Engineer: The target is the helicase-associated domain-containing protein from Sinomonas atrocyanea, possibly a single domain of it: MNRDLHTRFGRDITGLPALRQQGEQEFAARANELSAFMRERDRAPEAAAAHDAAEARLGSWLDGQRAADRRGRLSPHRADALQGVLGRGWSSAR

The starting nanobody, numbered sequentially along its chain, is: DVQLVESGGGLVQPGGSLRLSCAASESISGFLALAWYRQGPGEQRELVAVIYRNGGTNYADSVKGRFTISRDNAKNMVYLLMSNLRPEDTAVYYCNRNPNGPWGQGTQVTVSS

Modelled complex:
């Protein structure tokens, strides 16, 4: 799970306009980090990366996006953006 | 680092239109998300619109239906078409790939009544 800044990520999804915009800024920033990671490493980041806290945080974030997509809770534009980087089936378990 | 240079601002009457441009110093095709932000007098910088590489967009509620973000990866350009401008749209507008900077000088939009 994402332990950074003490983990209240769901609070940013309240439906208020300012909080939705904060959540979109955060998604865009993480999506750009993911794209850079995949370009550099030619693989998805892993939440279990014991030796790279930045990779572990990004992998944990990505796992959250995968779970949200599998549950039908990821907005279509976000799901499409991640599919473009990771390919079809990107949100499947494992 | 990629440098992003904003242009196209100016003085416009309420109800008018402007198109802002953002020229990148290097290829933008690798950036998954690109965005326009704005900062009004005495205010914090706020997200206006974001565009993803696949064409997906998201807009602040205050500009939805009036502004259109687009990107041209071949030309390394991002655009913001602003229509039906209002005095409250007066701000310096910035193009960036996330809120962590660095930020350019921006381009001033002034909507005077």
């Amino acid at each position: 799970m994402n332990r950074d800044l003490h983990t209240r990520f769901g609070r940013d999804i309240t439906g208020l306009p300012a909080l939705r915009q904060q959540g979109e800024q955060e998604f865009a920033a993480r999506a750009n980090e993911l794209s850079a990671f995949m370009r550099e490493r030619d693989r998805a980041p892993e939440a279990a990366a014991a030796h790279d806290a930045a990779e572990a945080r990004l992998g944990s974030w990505l796992d959250g996006q995968r779970a949200a997509d599998r549950r039908g809770r990821l907005s279509p534009h976000r799901a499409d953006a991640l599919q473009g980087v990771l390919g079809r089936g990107w949100s499947s378990a494992r | 680092d990629v440098q992003l240079v904003e242009s196209g601002g100016g003085l416009v009457q309420p109800g008018g239109s402007l198109r802002l441009s953002c020229a990148a110093s290097e290829s933008i095709s690798g950036f998954l998300a690109l965005a326009w932000y704005r900062q009004g007098p005495g205010e914090q910088r706020e997200l206006v619109a974001v565009i993803y590489r696949n064409g997906g967009t998201n807009y602040a509620d205050s500009v939805k239906g009036r502004f259109t973000i687009s990107r041209d990866n071949a030309k390394n350009m991002v655009y913001l078409l602003m229509s039906n401008l209002r005095p409250e749209d007066t701000a310096v507008y910035y193009c960036n790939r996330n809120p962590n900077g660095p930020w350019g000088q921006g381009t001033q939009v002034t909507v005077s009544s």

Analyst: All the structures and outcomes we discuss are computed predictions, and none is an experimental measurement.

Engineer: What does Y52W, in the binder's CDR2, do?

Analyst: Predicted binding is greatly reduced. Binder Tyr52 hydrogen-bonds to target Glu24 and rests against Phe27, Ala28, His77 and Ala81. Tryptophan is bulkier and lacks the hydroxyl, so it may fit poorly. The candidate has no reliable pose, so that explanation is an inference from the old contacts.

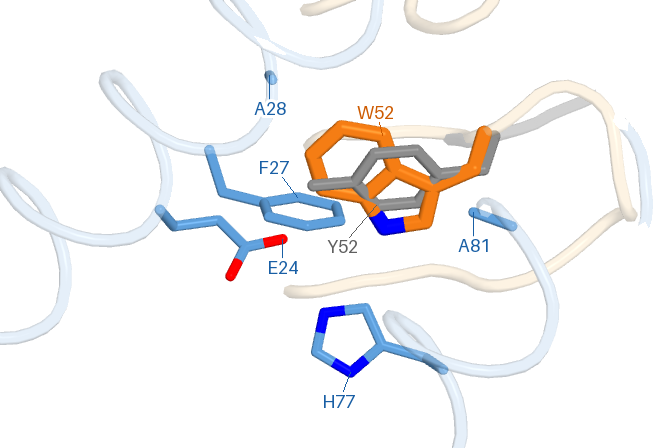
Y52W overlaid on the earlier design's pose, with the old side chain gray, the new one orange, and target Glu24, Phe27, Ala28, His77 and Ala81 blue. In every panel, a dashed line is a polar contact in that particular model; the discussion ignores those that don't recur across predictions.

Engineer: And Y59N, further along CDR2?

Analyst: It is expected to be a weaker binder. Binder Tyr59 hydrogen-bonds to target Gln21 through its backbone, which asparagine could also do. The new complex is uncertain, and the contacts don't explain the loss.

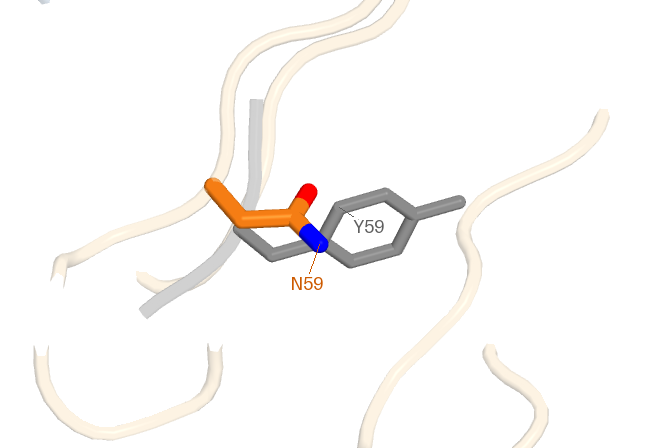
Y59N, with no target residue near enough to draw.

Engineer: How does P99T fare in CDR3?

Analyst: It is inferior by the score. Binder Pro99 lies against target Gln25 and Ala29, while the threonine candidate cannot be placed reliably. Proline's ring may provide both a compact packing surface and a restraint on the loop.

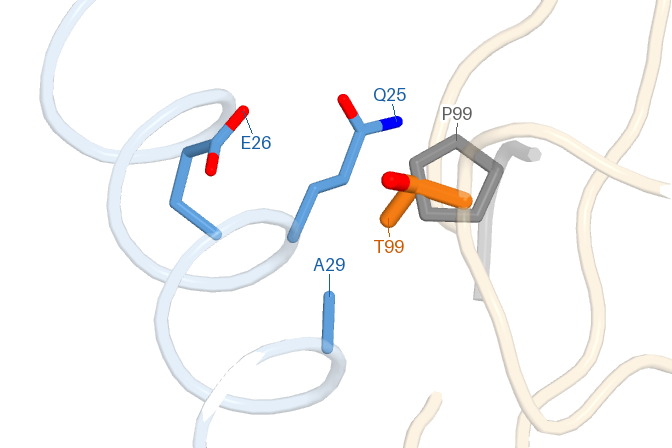
P99T beside target Gln25, Glu26 and Ala29.

Engineer: What about R53Y in CDR2?

Analyst: Predicted binding is sharply reduced. Binder Arg53 sits near target Arg39, so removing its positive charge might seem helpful. Yet no dependable pose emerges with tyrosine, and the old contact doesn't account for the result.

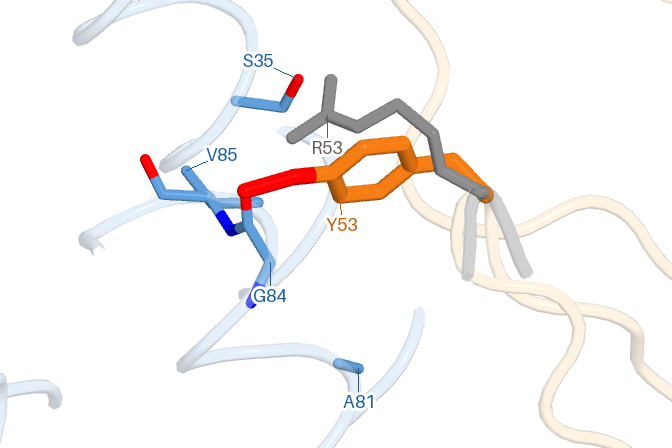
R53Y with target Ser35, Ala81, Gly84 and Val85.

Engineer: Back at position 59, what does Y59R give?

Analyst: A candidate that is inferior by the score. Arginine could still offer the backbone hydrogen bond to target Gln21, but its placement is unresolved. Since asparagine also loses ground, the tyrosine ring may help support the binder's own structure.

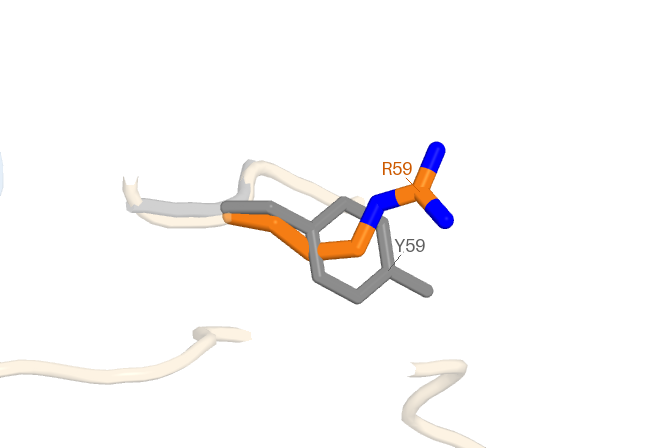
Y59R overlaid on the earlier design's pose, with no target residue close enough to show.

Engineer: How does Y52I compare with the best design so far?

Analyst: It is expected to be a much weaker binder, and its pose is uncertain. Isoleucine is hydrophobic, but cannot hydrogen-bond to target Glu24 and probably cannot reproduce a flat ring's packing against Phe27 and His77.

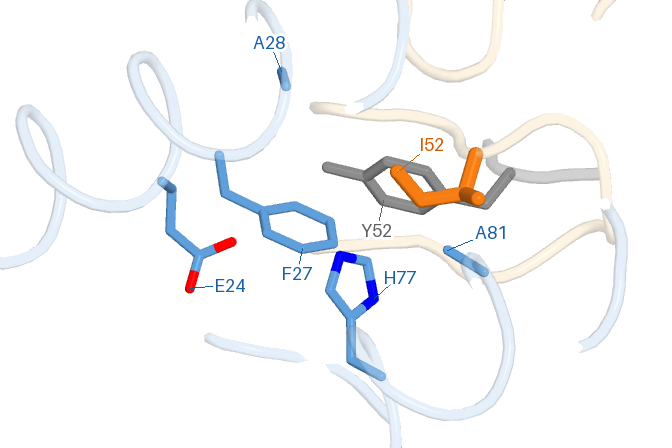
Y52I among target Glu24, Phe27, Ala28, His77 and Ala81.

Engineer: What happens with L32F in CDR1?

Analyst: It is far inferior by the score. Binder Leu32 touches target Ala31 and Val85, and its backbone hydrogen-bonds to target Asn32. Phenylalanine yields no trustworthy pose. Its larger, rigid ring may crowd the target helices and displace that backbone.

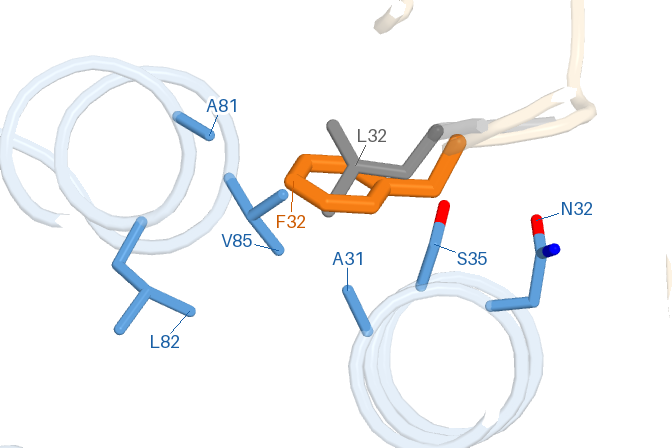
L32F near target Ala31, Asn32, Ser35 and Val85.

Engineer: And N54Y in CDR2?

Analyst: Predicted binding is reduced. Binder Asn54 leans on target Asp80 and hydrogen-bonds to its backbone. Tyrosine's contacts are unresolved, but its polar group lies much farther out, plausibly too far to replace that bond.

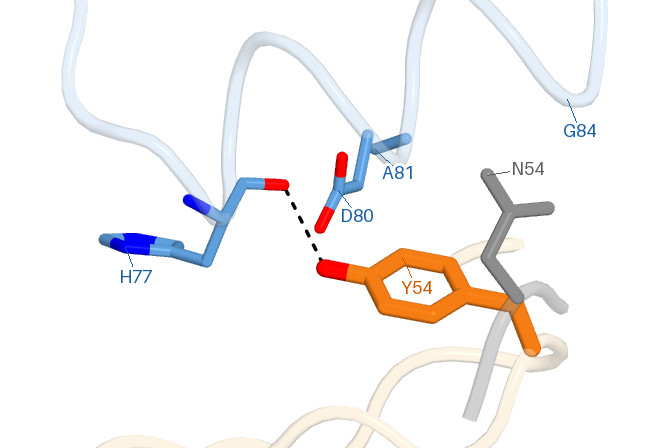
N54Y alongside target His77, Asp80, Ala81 and Gly84.

Engineer: What is the outcome for L32Y?

Analyst: This candidate is expected to be a far weaker binder. No reliable arrangement replaces leucine's packing against target Ala31 and Val85. Both aromatic substitutions fare badly, which suggests trouble with the ring, whether or not it carries a hydroxyl.

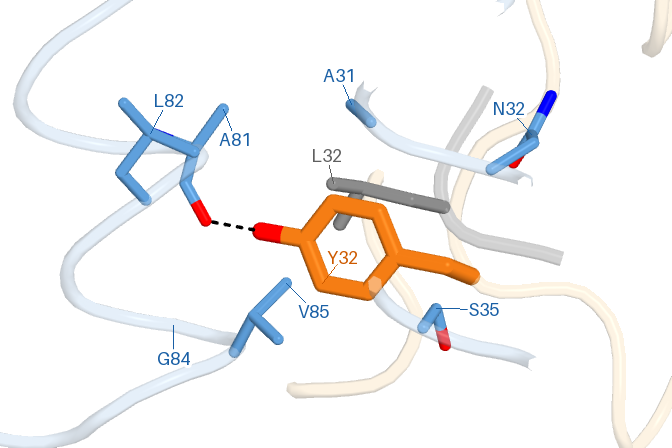
L32Y with target Ala31, Asn32, Ser35 and Val85.

Engineer: What does Y59F do?

Analyst: Predicted binding is essentially unchanged, so the starting design remains the best design so far. Binder Phe59 makes no persistent target contact, losing the backbone bond to Gln21, and binder Arg53 is no longer close to target Arg39. Those changes might offset each other. Set beside asparagine and arginine, this suggests that the ring matters more than the hydroxyl.

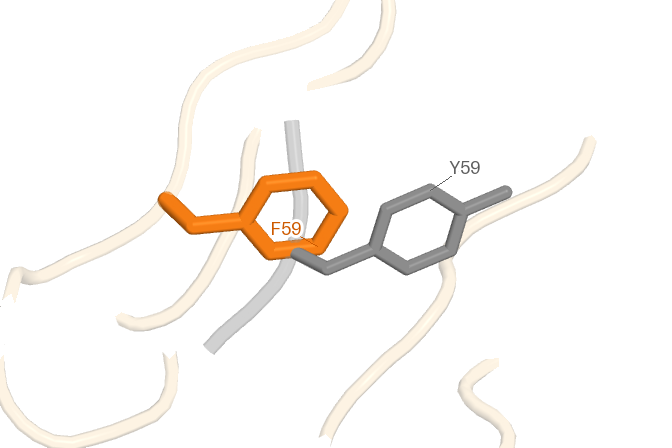
Y59F, with no target residue within drawing distance.

Engineer: How about Y52M?

Analyst: It is far inferior by the score, with no settled pose. Methionine is flexible and can adapt to hydrophobic surfaces, but apparently that cannot replace tyrosine's broad ring and its hydrogen bond to target Glu24.

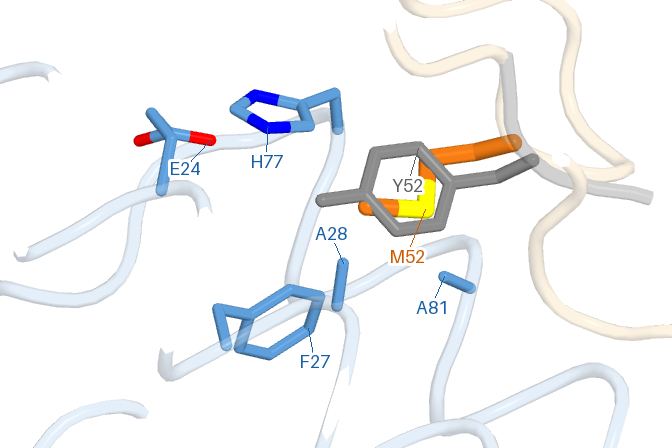
Y52M beside target Glu24, Phe27, Ala28, His77 and Ala81.

Engineer: And Y52V?

Analyst: Predicted binding is greatly reduced, and the new contacts are uncertain. Valine is short and branched, so it probably cannot span the patch that tyrosine covers, from target Glu24 and Phe27 across to His77 and Ala81.

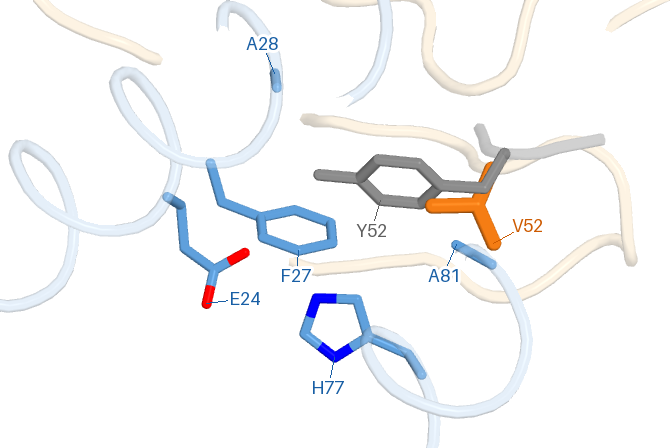
Y52V with target Glu24, Phe27, Ala28, His77 and Ala81.

Engineer: Where does L32I come out?

Analyst: It is expected to be a weaker binder, though it loses less than the aromatic candidates here. Isoleucine matches leucine's size but branches nearer the backbone, which might disturb the packing against target Ala31 and Val85 or the bond to Asn32. There is no dependable pose to confirm either.

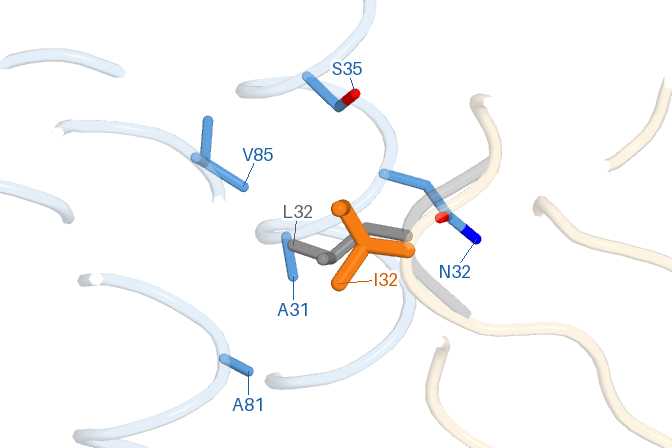
L32I near target Ala31, Asn32, Ser35, Ala81 and Val85.

Engineer: What follows from Y52E?

Analyst: The candidate is inferior by the score, and its placement is uncertain. Glutamate removes the ring and could put a negative charge beside target Glu24. The contacts don't explain why this costs less than the other substitutions of binder Tyr52.

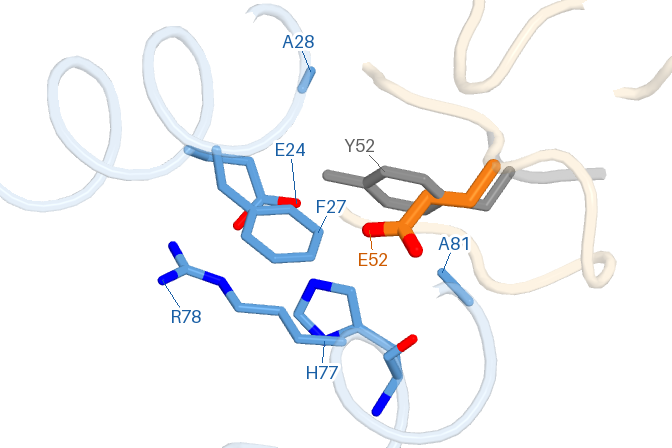
Y52E overlaid on the earlier design's pose, with target Glu24, Phe27, Ala28, His77, Arg78 and Ala81.

Engineer: How does N54F fare?

Analyst: Predicted binding is reduced, again without a reliable pose. Phenylalanine's side chain cannot make asparagine's hydrogen bond to the backbone of target Asp80. As with tyrosine, a ring seems a poor partner for this acidic spot.

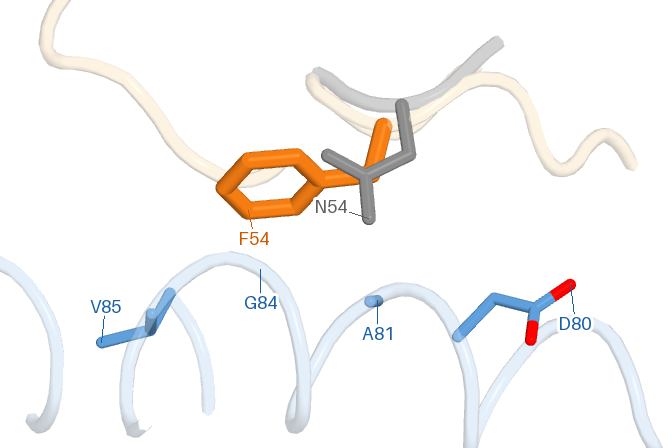
N54F overlaid on the earlier design's pose, with target Asp80, Ala81, Gly84 and Val85.

Engineer: What about A33P in CDR1?

Analyst: It is expected to be a much weaker binder. Binder Ala33 nestles against target Ala28 and makes a backbone hydrogen bond to target Asn32. Proline lacks the backbone amide hydrogen and restricts the chain's shape. Either could break that bond, although the new pose is unresolved.

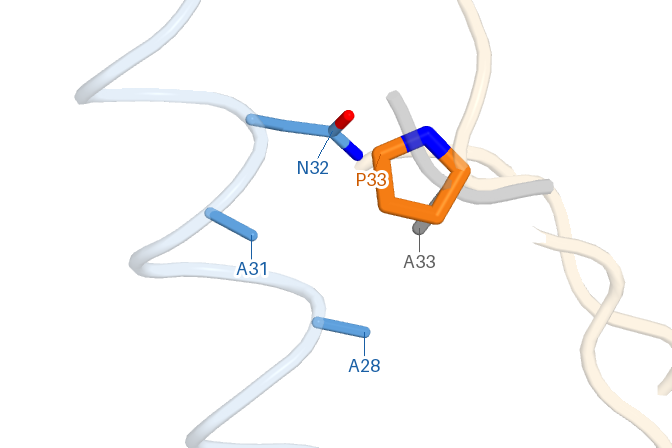
A33P overlaid on the earlier design's pose, with target Ala28, Ala31 and Asn32.

Engineer: And N54R?

Analyst: Predicted binding is greatly improved, making this the best design so far. Where asparagine bonds to the backbone of target Asp80, binder Arg54 forms a salt bridge with its side chain and also reaches Gly84. Next door, binder Arg53 gains a hydrogen bond to target Ser35. A long, flexible, positive side chain probably complements this site in a way neither aromatic can.

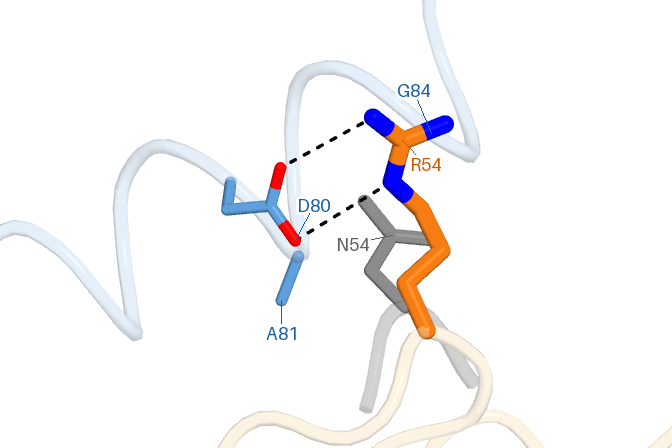
N54R beside target Asp80, Ala81 and Gly84.

Engineer: With N54R carried forward, what does L32E do?

Analyst: It is far superior by the score and becomes the best design so far. Binder Glu32 keeps the packing against target Ala31 and Val85 and the backbone bond to target Asn32, while dropping a contact with Ser35 that leucine makes in the N54R design. Binder Arg54 also gains a hydrogen bond to the backbone of target Asp80.

Glutamate's unbranched stem may fit where rings and isoleucine do not, though the contacts only partly explain so large a gain. No salt bridge appears for Glu32, and unlike the earlier substitutions here, it is assessed with Arg54 present.

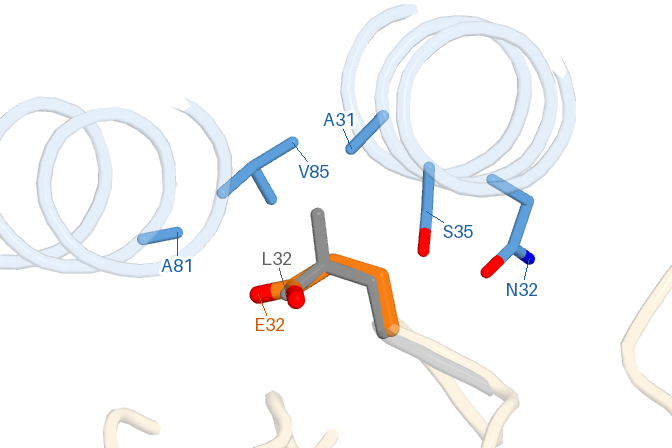
L32E among target Ala31, Asn32, Ser35, Ala81 and Val85.

Engineer: On top of N54R and L32E, how does N58F in CDR2 fare?

Analyst: It is expected to be a stronger binder, and the substitution is kept. Binder Asn58 touches target Glu24 and His77, whereas Phe58 lies along Arg20, Gln21 and Glu24. The ring plausibly covers the carbon stems of these polar helix residues. Elsewhere, binder Asp61 regains its starting contact with target Pro17, while binder Val50 loses touch with target Glu24.

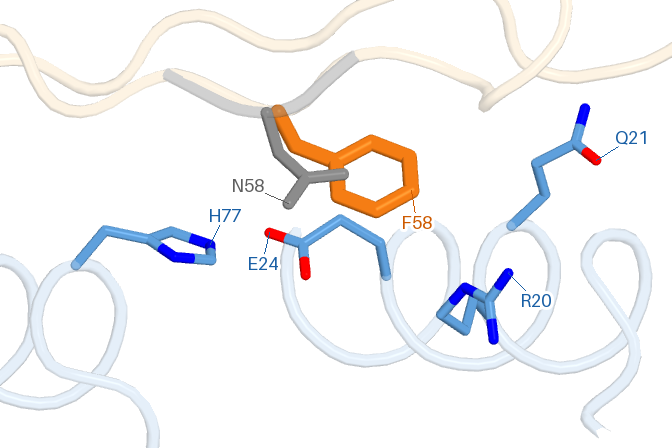
N58F with target Arg20, Gln21, Glu24 and His77.

Engineer: Which design is best overall?

Analyst: The one carrying L32E, N54R and N58F. Its interface is modelled with confidence, and predicted binding is greatly improved over the start. Its sequence is: DVQLVESGGGLVQPGGSLRLSCAASESISGFEALAWYRQGPGEQRELVAVIYRRGGTFYADSVKGRFTISRDNAKNMVYLLMSNLRPEDTAVYYCNRNPNGPWGQGTQVTVSS

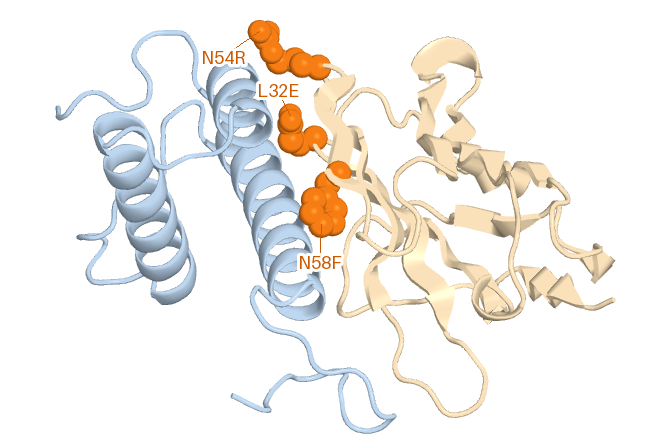
The whole final complex, with the target pale blue, the binder pale orange and the side chains that differ from the start as orange spheres.

Engineer: So what does this target want from a binder?

Analyst: The predictions favor a CDR2 that spans the target's helices. That means tyrosine at binder position 52, bonding to Glu24 and covering Phe27, Ala28, His77 and Ala81, arginine at 54 to pair with Asp80, and phenylalanine at 58 along Arg20, Gln21 and Glu24. In CDR1 they favor glutamate at 32, at least alongside Arg54, and alanine at 33. The backbones of both join that of binder Arg97 in bonding to target Asn32.

They also favor keeping binder Pro99 against target Gln25 and Ala29, and an aromatic ring at 59, even without a lasting target contact. The framework takes part too, with binder Glu46 and Leu47 bonding to target Gln21 and binder Asp61 pairing with target Arg20, though no substitution tests those positions.

The predictions disfavor every tested replacement of binder Tyr52, aromatics at 32 and 54, isoleucine at 32, proline at 33 and tyrosine at 53. An added ring helps only at 58, so matching local shape and charge while preserving the backbone hydrogen bonds appears to matter more than adding hydrophobic bulk.